# Antibody mutations against a phosphopantetheine-binding protein

The target, a phosphopantetheine-binding protein from Betaproteobacteria: MNLLFSEEAASLASHIETSAYLAPGELVSTAPLFSAGIIDSMSLIELIAFTEKRFDIRVPAEDITLDNWDSLERILAYIARKRG

The starting antibody Fv, numbered sequentially along each chain: VH: QVQLQESGPGLVKPSETLSLTCTVSGGSISSGNYDWGWIRQPPGKGLEWIGSISHRGNTIYNPSLKSRVTISVDTSKNQFSLKMNSMTAADTAVYYCARTLDPIDPDDGIFHIMTFGYWGQGTLVTVSS VL: QSALTQPPSVSGAPGQRVAISCTGSSANRGAASSGHWYQQLPRTAPKLLIYGSSKRHSGVPDRFSGSQSGTSASLVITGLQPEDEADYFCQSGYYSLNKLVFGTGTKVTVL

Here is the predicted structure of the unmutated complex.
């Protein structure tokens, strides 16, 4: 069932757009976030906390990397790996 | 190298507002991915984080203090500031400003957040009638 | 709303090894702990020693080392020197939003 995941992906995108001062729908899923300066470390902390609650996962410190968190696409792939 | 210096009154009356400024030299608040924090230490006690502000102006506060704390940045003066309302004797402390290291570690790619590598000298604020 | 717990004091003779524990509750952790460590000499600002559990900040002698297991971190000082007499504070590297937490502090005494 992937419809629920699509709704969850939309909630992540909305959270990132708010944090980055982007208009709704403006976020490109492959666009770099932290490395492009679109979000800062504070926004990353909030995004991780939002993600843990929204997807009911735990993110250990060693998983907080650019490979996992520097775009919406990478975050969604990370969440899929954590859920199994 | 970056240097930080706290300034503001050393004495504040109960119920009044504390206003402190951290002046940054040897580096720019608006460049890099650094976070800028305020930490306090009551005499003879441990460290308490008050809050931090990013180079983009985003803030995060200690929940026990957030109702009365505001941190702001003035990039034109290369300063960031702390305002804390409703001061009491329990707020008597040395107040430090600090800057983090770059959160991205080049060796392992892991974010190391709130690693306060550079500190001001601290300024004692006493709350007394 | 738990703090990171450290022993109030540890002591050792010059040349000995001392270890300082830093234990957090699960309520203080969102992401896994990447403990940071600060040294505070009397009447001075804290100085960063260790970040990311085990990485030494620039200029920190090799006798200082850090490690982490689960929600517990440890700072080890080998070859204890008189100038190591100070207060030591751990800090969580990341935790739940709204909680950057320093440990309760440990006084190291050199006998």
């Amino acid at each position: 069932m992937n419809l629920l995941f699509s709704e969850e992906a939309a909630s992540l995108a909305s959270h990132i757009e708010t944090s980055a001062y982007l208009a709704p729908g403006e976020l490109v899923s492959t666009a770099p976030l932290f490395s492009a300066g679109i979000i800062d470390s504070m926004s990353l902390i909030e995004l991780i906390a939002f993600t843990e609650k929204r997807f009911d996962i735990r993110v250990p410190a060693e998983d907080i990397t650019l490979d996992n968190w520097d775009s919406l696409e990478r975050i969604l792939a990370y969440i899929a790996r954590k859920r199994g | 190298q970056v240097q930080l210096q706290e300034s503001g009154p050393g004495l504040v009356k109960p119920s009044e507002t504390l206003s402190l400024t951290c002046t940054v030299s040897g580096g720019s608040i608006s460049s890099g991915n650094y976070d800028w924090g305020w930490i306090r230490q009551p005499p003879g006690k441990g460290l308490e984080w008050i809050g931090s502000i990013s180079h983009r102006g985003n803030t995060i506060y200690n929940p026990s203090l957030k109702s009365r704390v505001t941190i702001s940045v003035d990039t034109s003066k290369n300063q960031f500031s702390l305002k804390m309302n409703s001061m009491t004797a329990a707020d008597t402390a040395v107040y430090y400003c600090a800057r983090t290291l770059d959160p991205i570690d080049p060796d392992d790619g892991i974010f190391h957040i709130m690693t306060f590598g550079y500190w001001g000298q601290g300024t004692l604020v006493t709350v007394s009638s | 709303q738990s703090a990171l717990t450290q022993p109030p004091s540890v002591s050792g003779a010059p040349g000995q090894r001392v270890a300082i524990s830093c234990t957090g509750s699960s309520a203080n952790r969102g992401a896994a702990s990447s403990g940071h460590w600060y040294q505070q000499l009397p009447r001075t600002a804290p100085k960063l020693l260790i970040y990311g559990s085990s990485k030494r900040h620039s200029g920190v002698p090799d006798r200082f080392s850090g490690s982490q297991s689960g929600t517990s971190a440890s700072l080890v000082i080998t070859g204890l020197q008189p100038e190591d007499e100070a207060d030591y504070f751990c800090q969580s590297g990341y935790y739940s939003l709204n909680k950057l937490v320093f440990g309760t502090g440990t006084k190291v005494t050199v006998l």

Nothing here is measured: all structures and effects on binding are a model's predictions.

## The heavy-chain CDR2 and CDR3 loops

Problem: What happens on mutating heavy-chain asparagine 58 to serine and light-chain alanine 32 to valine?

Solution: The predicted effect is neutral, so the start remains the working design. In CDR2, the smaller serine loses a hydrogen bond to target Tyr21 but keeps one to Asp40 and still touches Met42. Light-chain position 32 has no lasting contact either way.

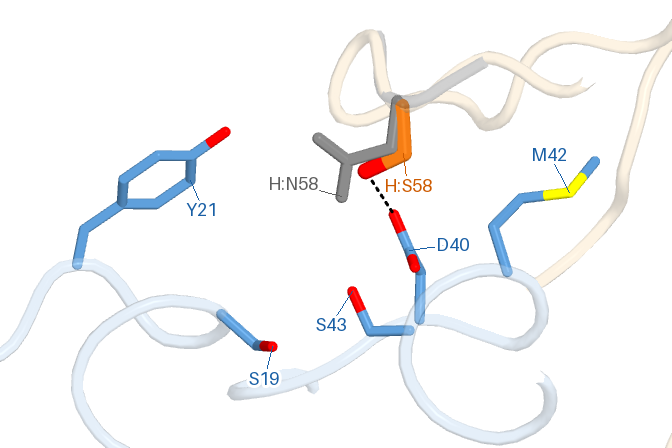
Heavy-chain asparagine 58 (gray) to serine (orange), with target Tyr21, Asp40 and Met42 in blue. The close-ups each come from a single predicted structure, whose polar contacts are dashed; the text follows the consensus of the predictions, so the two can differ.

Problem: How does heavy-chain isoleucine 104 to leucine, in CDR3, fare?

Solution: This variant is expected to be a stronger binder and becomes the working design. Leucine leaves target Phe34 but stays against Leu66. Heavy-chain Gly109 gains a backbone hydrogen bond with target Leu66, and light-chain Tyr94 reaches target Ala61. The different branching may let the loop settle better.

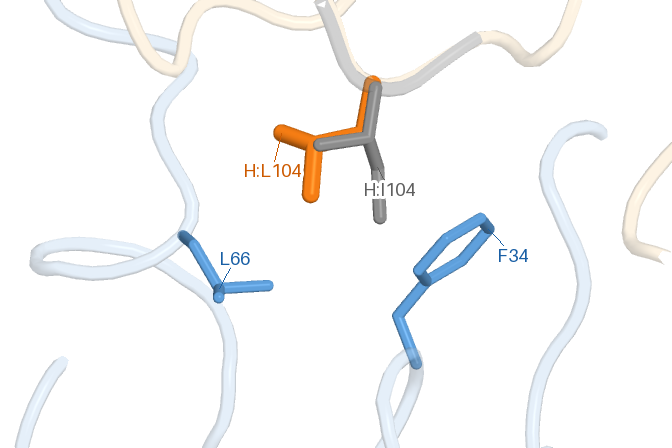
Heavy-chain isoleucine 104 to leucine, with target Phe34 and Leu66.

Problem: What about heavy-chain glycine 109 to alanine with isoleucine 110 to leucine?

Solution: The variant is inferior by the score and is dropped. Ala109 touches target Glu62, but the backbone bond to Leu66 disappears. The binder shifts, bringing the formerly marginal position 110 onto target Phe34, Ile64, Thr65 and Leu66, while heavy-chain Phe111 loses target Phe34. The loop may need glycine's flexibility, though neither mutation is tested alone.

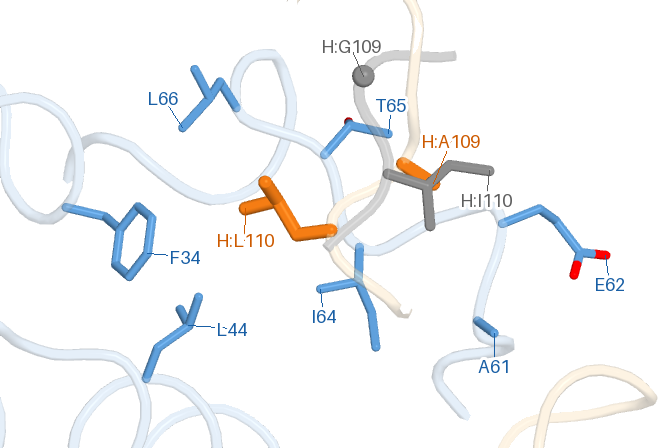
Heavy-chain glycine 109 to alanine and isoleucine 110 to leucine, with target Phe34, Glu62, Ile64 and Leu66.

Problem: In CDR2, what does heavy-chain arginine 56 to tyrosine do?

Solution: Predicted binding holds level, and arginine stays. Arginine hydrogen-bonds to the backbone of target Gly37 and Ile38. Tyrosine keeps the Gly37 bond and the packing against Asp40, which may suffice.

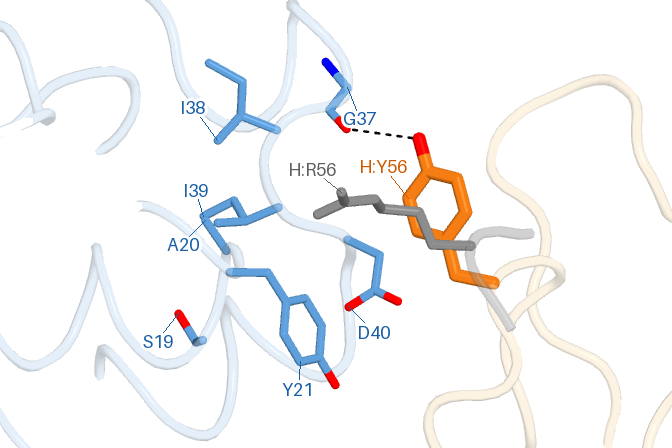
Heavy-chain arginine 56 to tyrosine, with target Gly37, Ile38 and Asp40.

Problem: What follows from heavy-chain phenylalanine 111 to tyrosine, in CDR3?

Solution: The variant is comparable by the score and is not adopted. Either ring lies against target Phe34, Leu44, Ile64, Thr65 and Leu66, a largely hydrophobic patch. The added hydroxyl hydrogen-bonds to target Asp70, perhaps only repaying the cost of leaving water.

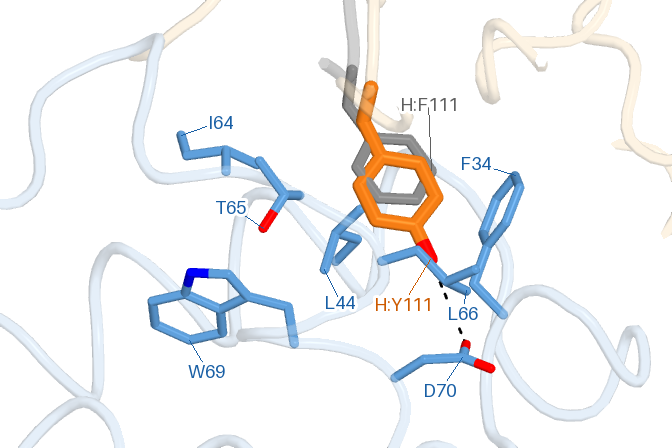
Heavy-chain phenylalanine 111 to tyrosine, with target Phe34, Leu44, Leu66 and Asp70.

Problem: How does heavy-chain arginine 56 to lysine compare?

Solution: The predicted effect is neutral, and arginine remains. Like tyrosine, lysine keeps target Gly37 and Asp40 while losing Ile38. Together these variants suggest that reach matters more here than charge.

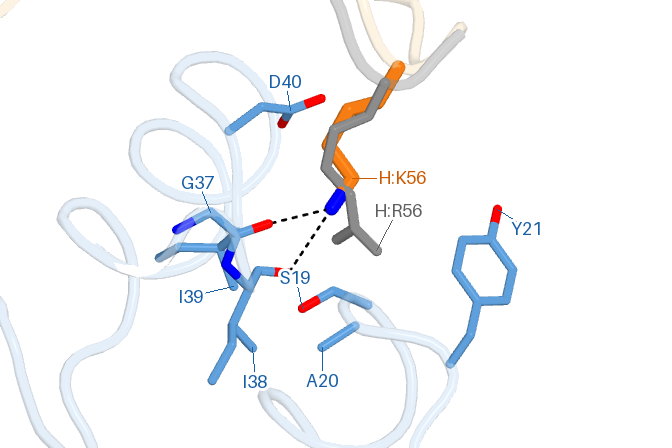
Heavy-chain arginine 56 to lysine, with target Gly37, Ile38 and Asp40.

## Around the target's Met42 helix

Problem: What comes of light-chain tyrosine 95 to leucine, in CDR3?

Solution: Expected binding is about the same, so tyrosine stays. Leucine meets target Ile45, where tyrosine has no stable contact, but light-chain Tyr94 loses target Ala61. The changes may cancel.

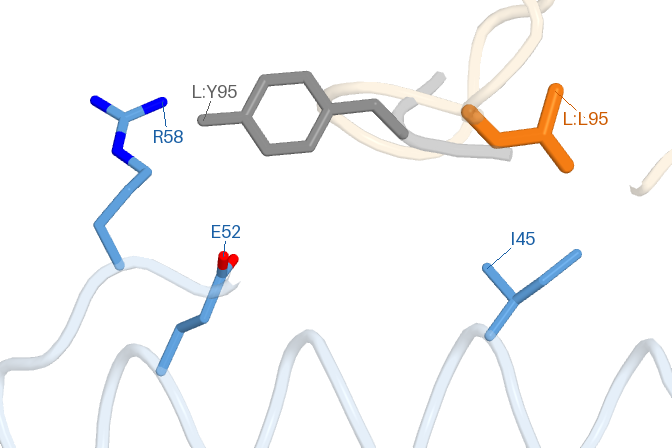
Light-chain tyrosine 95 to leucine, with target Ile45, Glu52 and Arg58.

Problem: What is the effect of heavy-chain asparagine 58 to tyrosine?

Solution: It is neutral by the score, and asparagine is retained. The larger side chain trades hydrogen bonds to target Tyr21 and Asp40 for one to Glu46, still touching Met42. Heavy-chain Gly109 loses its bond to target Leu66, so that bond appears replaceable.

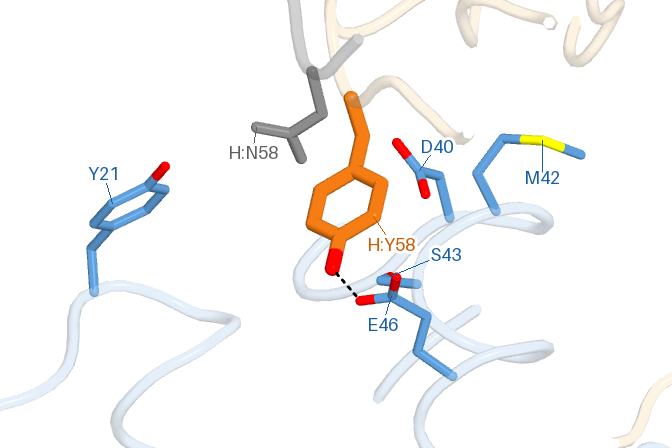
Heavy-chain asparagine 58 to tyrosine, with target Tyr21, Asp40, Met42 and Glu46.

Problem: How do heavy-chain glycine 32 to serine and light-chain serine 33 to aspartate fare?

Solution: Predicted binding is essentially unchanged, and neither is kept. Both CDR1 positions are peripheral before and after: the first has no persistent contact, and the second only grazes target Ala61.

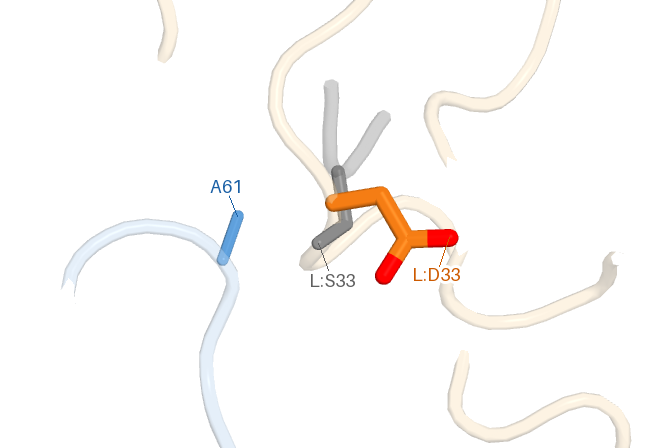
Light-chain serine 33 to aspartate, with target Ala61.

Problem: What about heavy-chain serine 52 to arginine with asparagine 58 to threonine?

Solution: This variant is expected to be a weaker binder and is discarded. Arginine presses against target Met42, which serine only brushes, and heavy-chain Met114 moves from there to target Ile45. Threonine loses the bonds to target Tyr21 and Asp40. Since position 58 tolerates serine and tyrosine, crowding by arginine is a plausible but unproven cause.

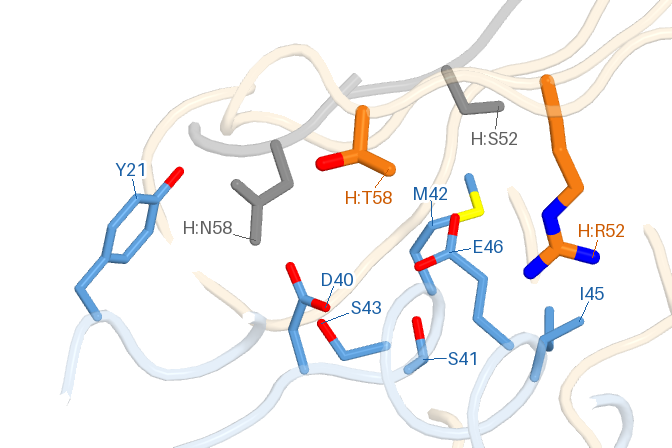
Heavy-chain serine 52 to arginine and asparagine 58 to threonine, with target Tyr21, Asp40 and Met42.

## The target's hydrophobic patch and its rim

Problem: What results from heavy-chain asparagine 58 to glutamine with phenylalanine 111 to leucine?

Solution: The predicted effect is negative, so the working design stands. Glutamine hydrogen-bonds to target Ser43 and Glu46 instead of Tyr21 and Asp40. Leucine retains most of the ring's contacts but misses target Leu44. Poorer filling of the patch may be responsible, although glutamine could contribute.

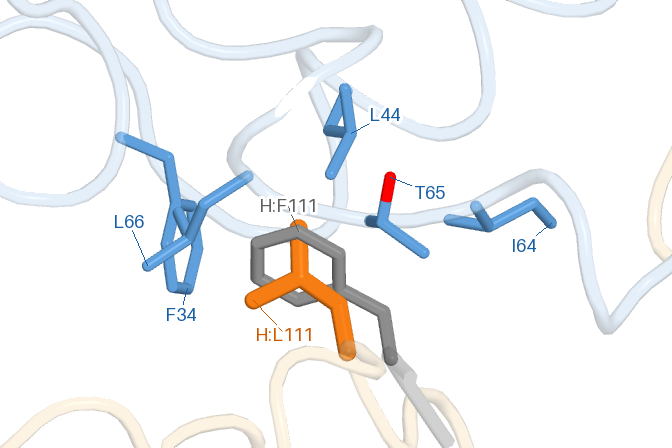
Heavy-chain phenylalanine 111 to leucine, with target Phe34, Leu44, Ile64 and Leu66.

Problem: A variant combines heavy-chain aspartate 107 to asparagine and methionine 114 to leucine with light-chain serine 34 to glutamine and asparagine 98 to arginine. How does it do?

Solution: It is superior by the score and becomes the working design. Light-chain Arg98 forms a salt bridge with target Glu46, where asparagine has no steady partner. Heavy-chain Leu114 keeps target Met42 and adds Ile45. Neither heavy-chain Asn107 nor light-chain Gln34 holds a contact. Charge pairing and hydrophobic packing are likely contributors, but their shares cannot be separated.

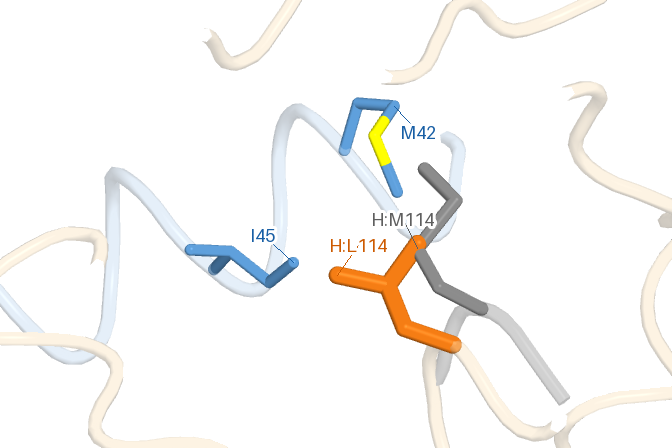
Heavy-chain methionine 114 to leucine, with target Met42 and Ile45.

Problem: What happens with heavy-chain histidine 112 to tyrosine and light-chain glycine 93 to phenylalanine?

Solution: The predicted effect is positive, and both CDR3 mutations carry forward. Phenylalanine covers target Ile45, which glycine does not reach, and the backbone of light-chain Ala31 gains a hydrogen bond to target Glu52. Burying hydrophobic surface may help. Heavy-chain position 112 has no steady contact either way, but could act indirectly.

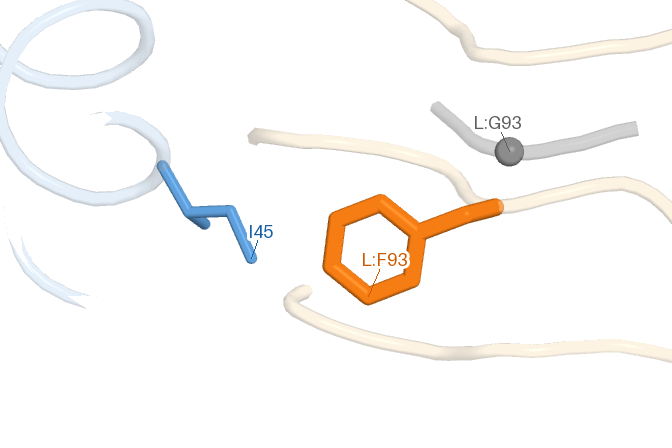
Light-chain glycine 93 to phenylalanine, with target Ile45.

Problem: What about heavy-chain asparagine 33 to methionine, proline 103 to glutamine and isoleucine 110 to arginine, plus light-chain arginine 98 to valine?

Solution: A weaker binder is expected, and none is kept. Valine cannot form the salt bridge to target Glu46, and glutamine loses proline's contact with target Phe34. Methionine still touches Phe34, while the new arginine lies against target Glu62 and Thr65. The lost charge pair or proline's lost packing and rigidity could explain the decline.

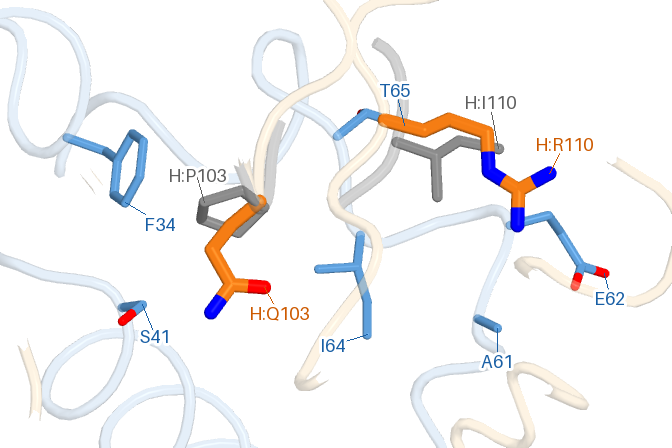
Heavy-chain isoleucine 110 to arginine and proline 103 to glutamine, with target Phe34, Ser41, Glu62 and Thr65.

Problem: How do heavy-chain glycine 32 to serine, asparagine 107 to aspartate and isoleucine 113 to leucine fare alongside light-chain serine 33 to aspartate?

Solution: The variant is level by the score and is set aside. Leucine preserves the contact with target Ile45, and heavy-chain positions 32 and 107 remain unengaged. Light-chain Asp33 gains a salt bridge with target Arg58 but sits near Glu62, whose repulsion may offset it.

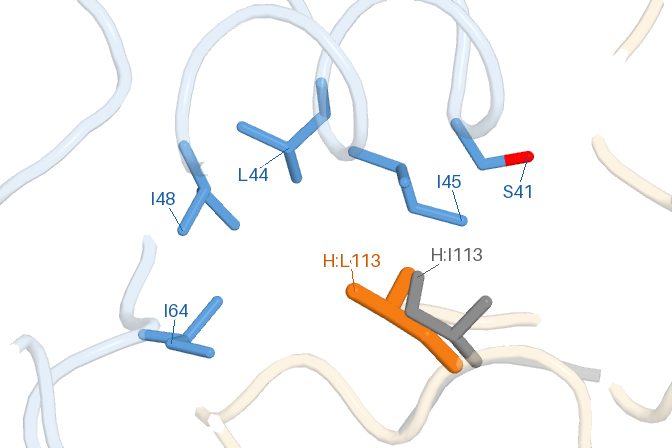
Heavy-chain isoleucine 113 to leucine, with target Leu44, Ile45 and Ile48.

Problem: What comes of heavy-chain arginine 56 to serine with proline 103 to tyrosine?

Solution: The pair is inferior by the score and is dropped. Serine hydrogen-bonds to target Asp40 but no longer reaches the Gly37 and Ile38 backbone. Tyrosine lies on target Asp40 and Ser41 instead of Phe34, which heavy-chain Asn33 also loses. Either mutation could be responsible.

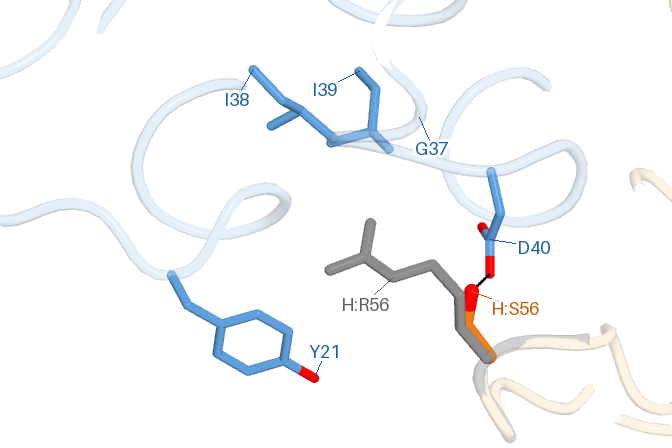
Heavy-chain arginine 56 to serine, with target Gly37, Ile38 and Asp40.

## The whole interface

The best design overall: VH: QVQLQESGPGLVKPSETLSLTCTVSGGSISSGNYDWGWIRQPPGKGLEWIGSISHRGNTIYNPSLKSRVTISVDTSKNQFSLKMNSMTAADTAVYYCARTLDPLDPNDGIFYILTFGYWGQGTLVTVSS VL: QSALTQPPSVSGAPGQRVAISCTGSSANRGAASQGHWYQQLPRTAPKLLIYGSSKRHSGVPDRFSGSQSGTSASLVITGLQPEDEADYFCQSFYYSLRKLVFGTGTKVTVL

It is predicted to be far superior to the start, and carries heavy-chain Leu104, Asn107, Tyr112 and Leu114 with light-chain Gln34, Phe93 and Arg98.

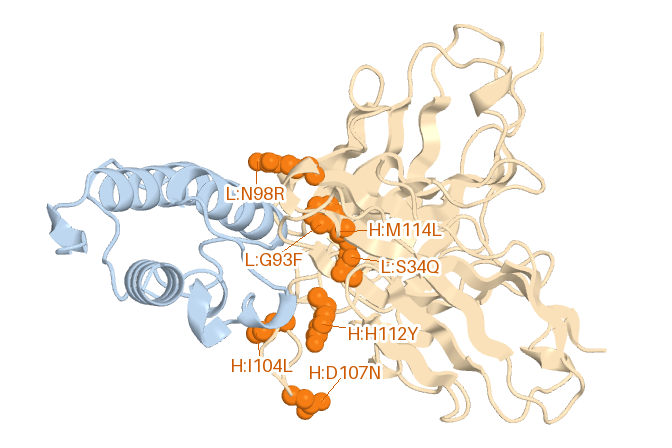
The final complex, with the target pale blue, the binder pale orange and the mutated side chains as orange spheres.

The predictions favor hydrophobic cover of two target areas. Around target Phe34 and Leu66, they favor an aromatic ring at heavy-chain 111, supported by heavy-chain Leu104, Pro103 and Gly109. Around target Ile45, they favor aliphatic heavy-chain residues at 60 and 113 beside light-chain Phe93 and Tyr95.

At the polar rim, the favored design pairs light-chain Arg98 with target Glu46 and puts a long hydrogen-bond donor at heavy-chain 56. Heavy-chain Asp35 and Ser54, never varied, bond to target Ser41 and Asp40, while heavy-chain 58 accepts asparagine, serine or tyrosine.

The heavy-chain changes to avoid, each seen only in combination, are replacing Pro103 or Gly109, shortening 56 to serine, putting arginine at 52 and removing the ring at 111. An added hydrogen bond or salt bridge does not always improve predicted binding.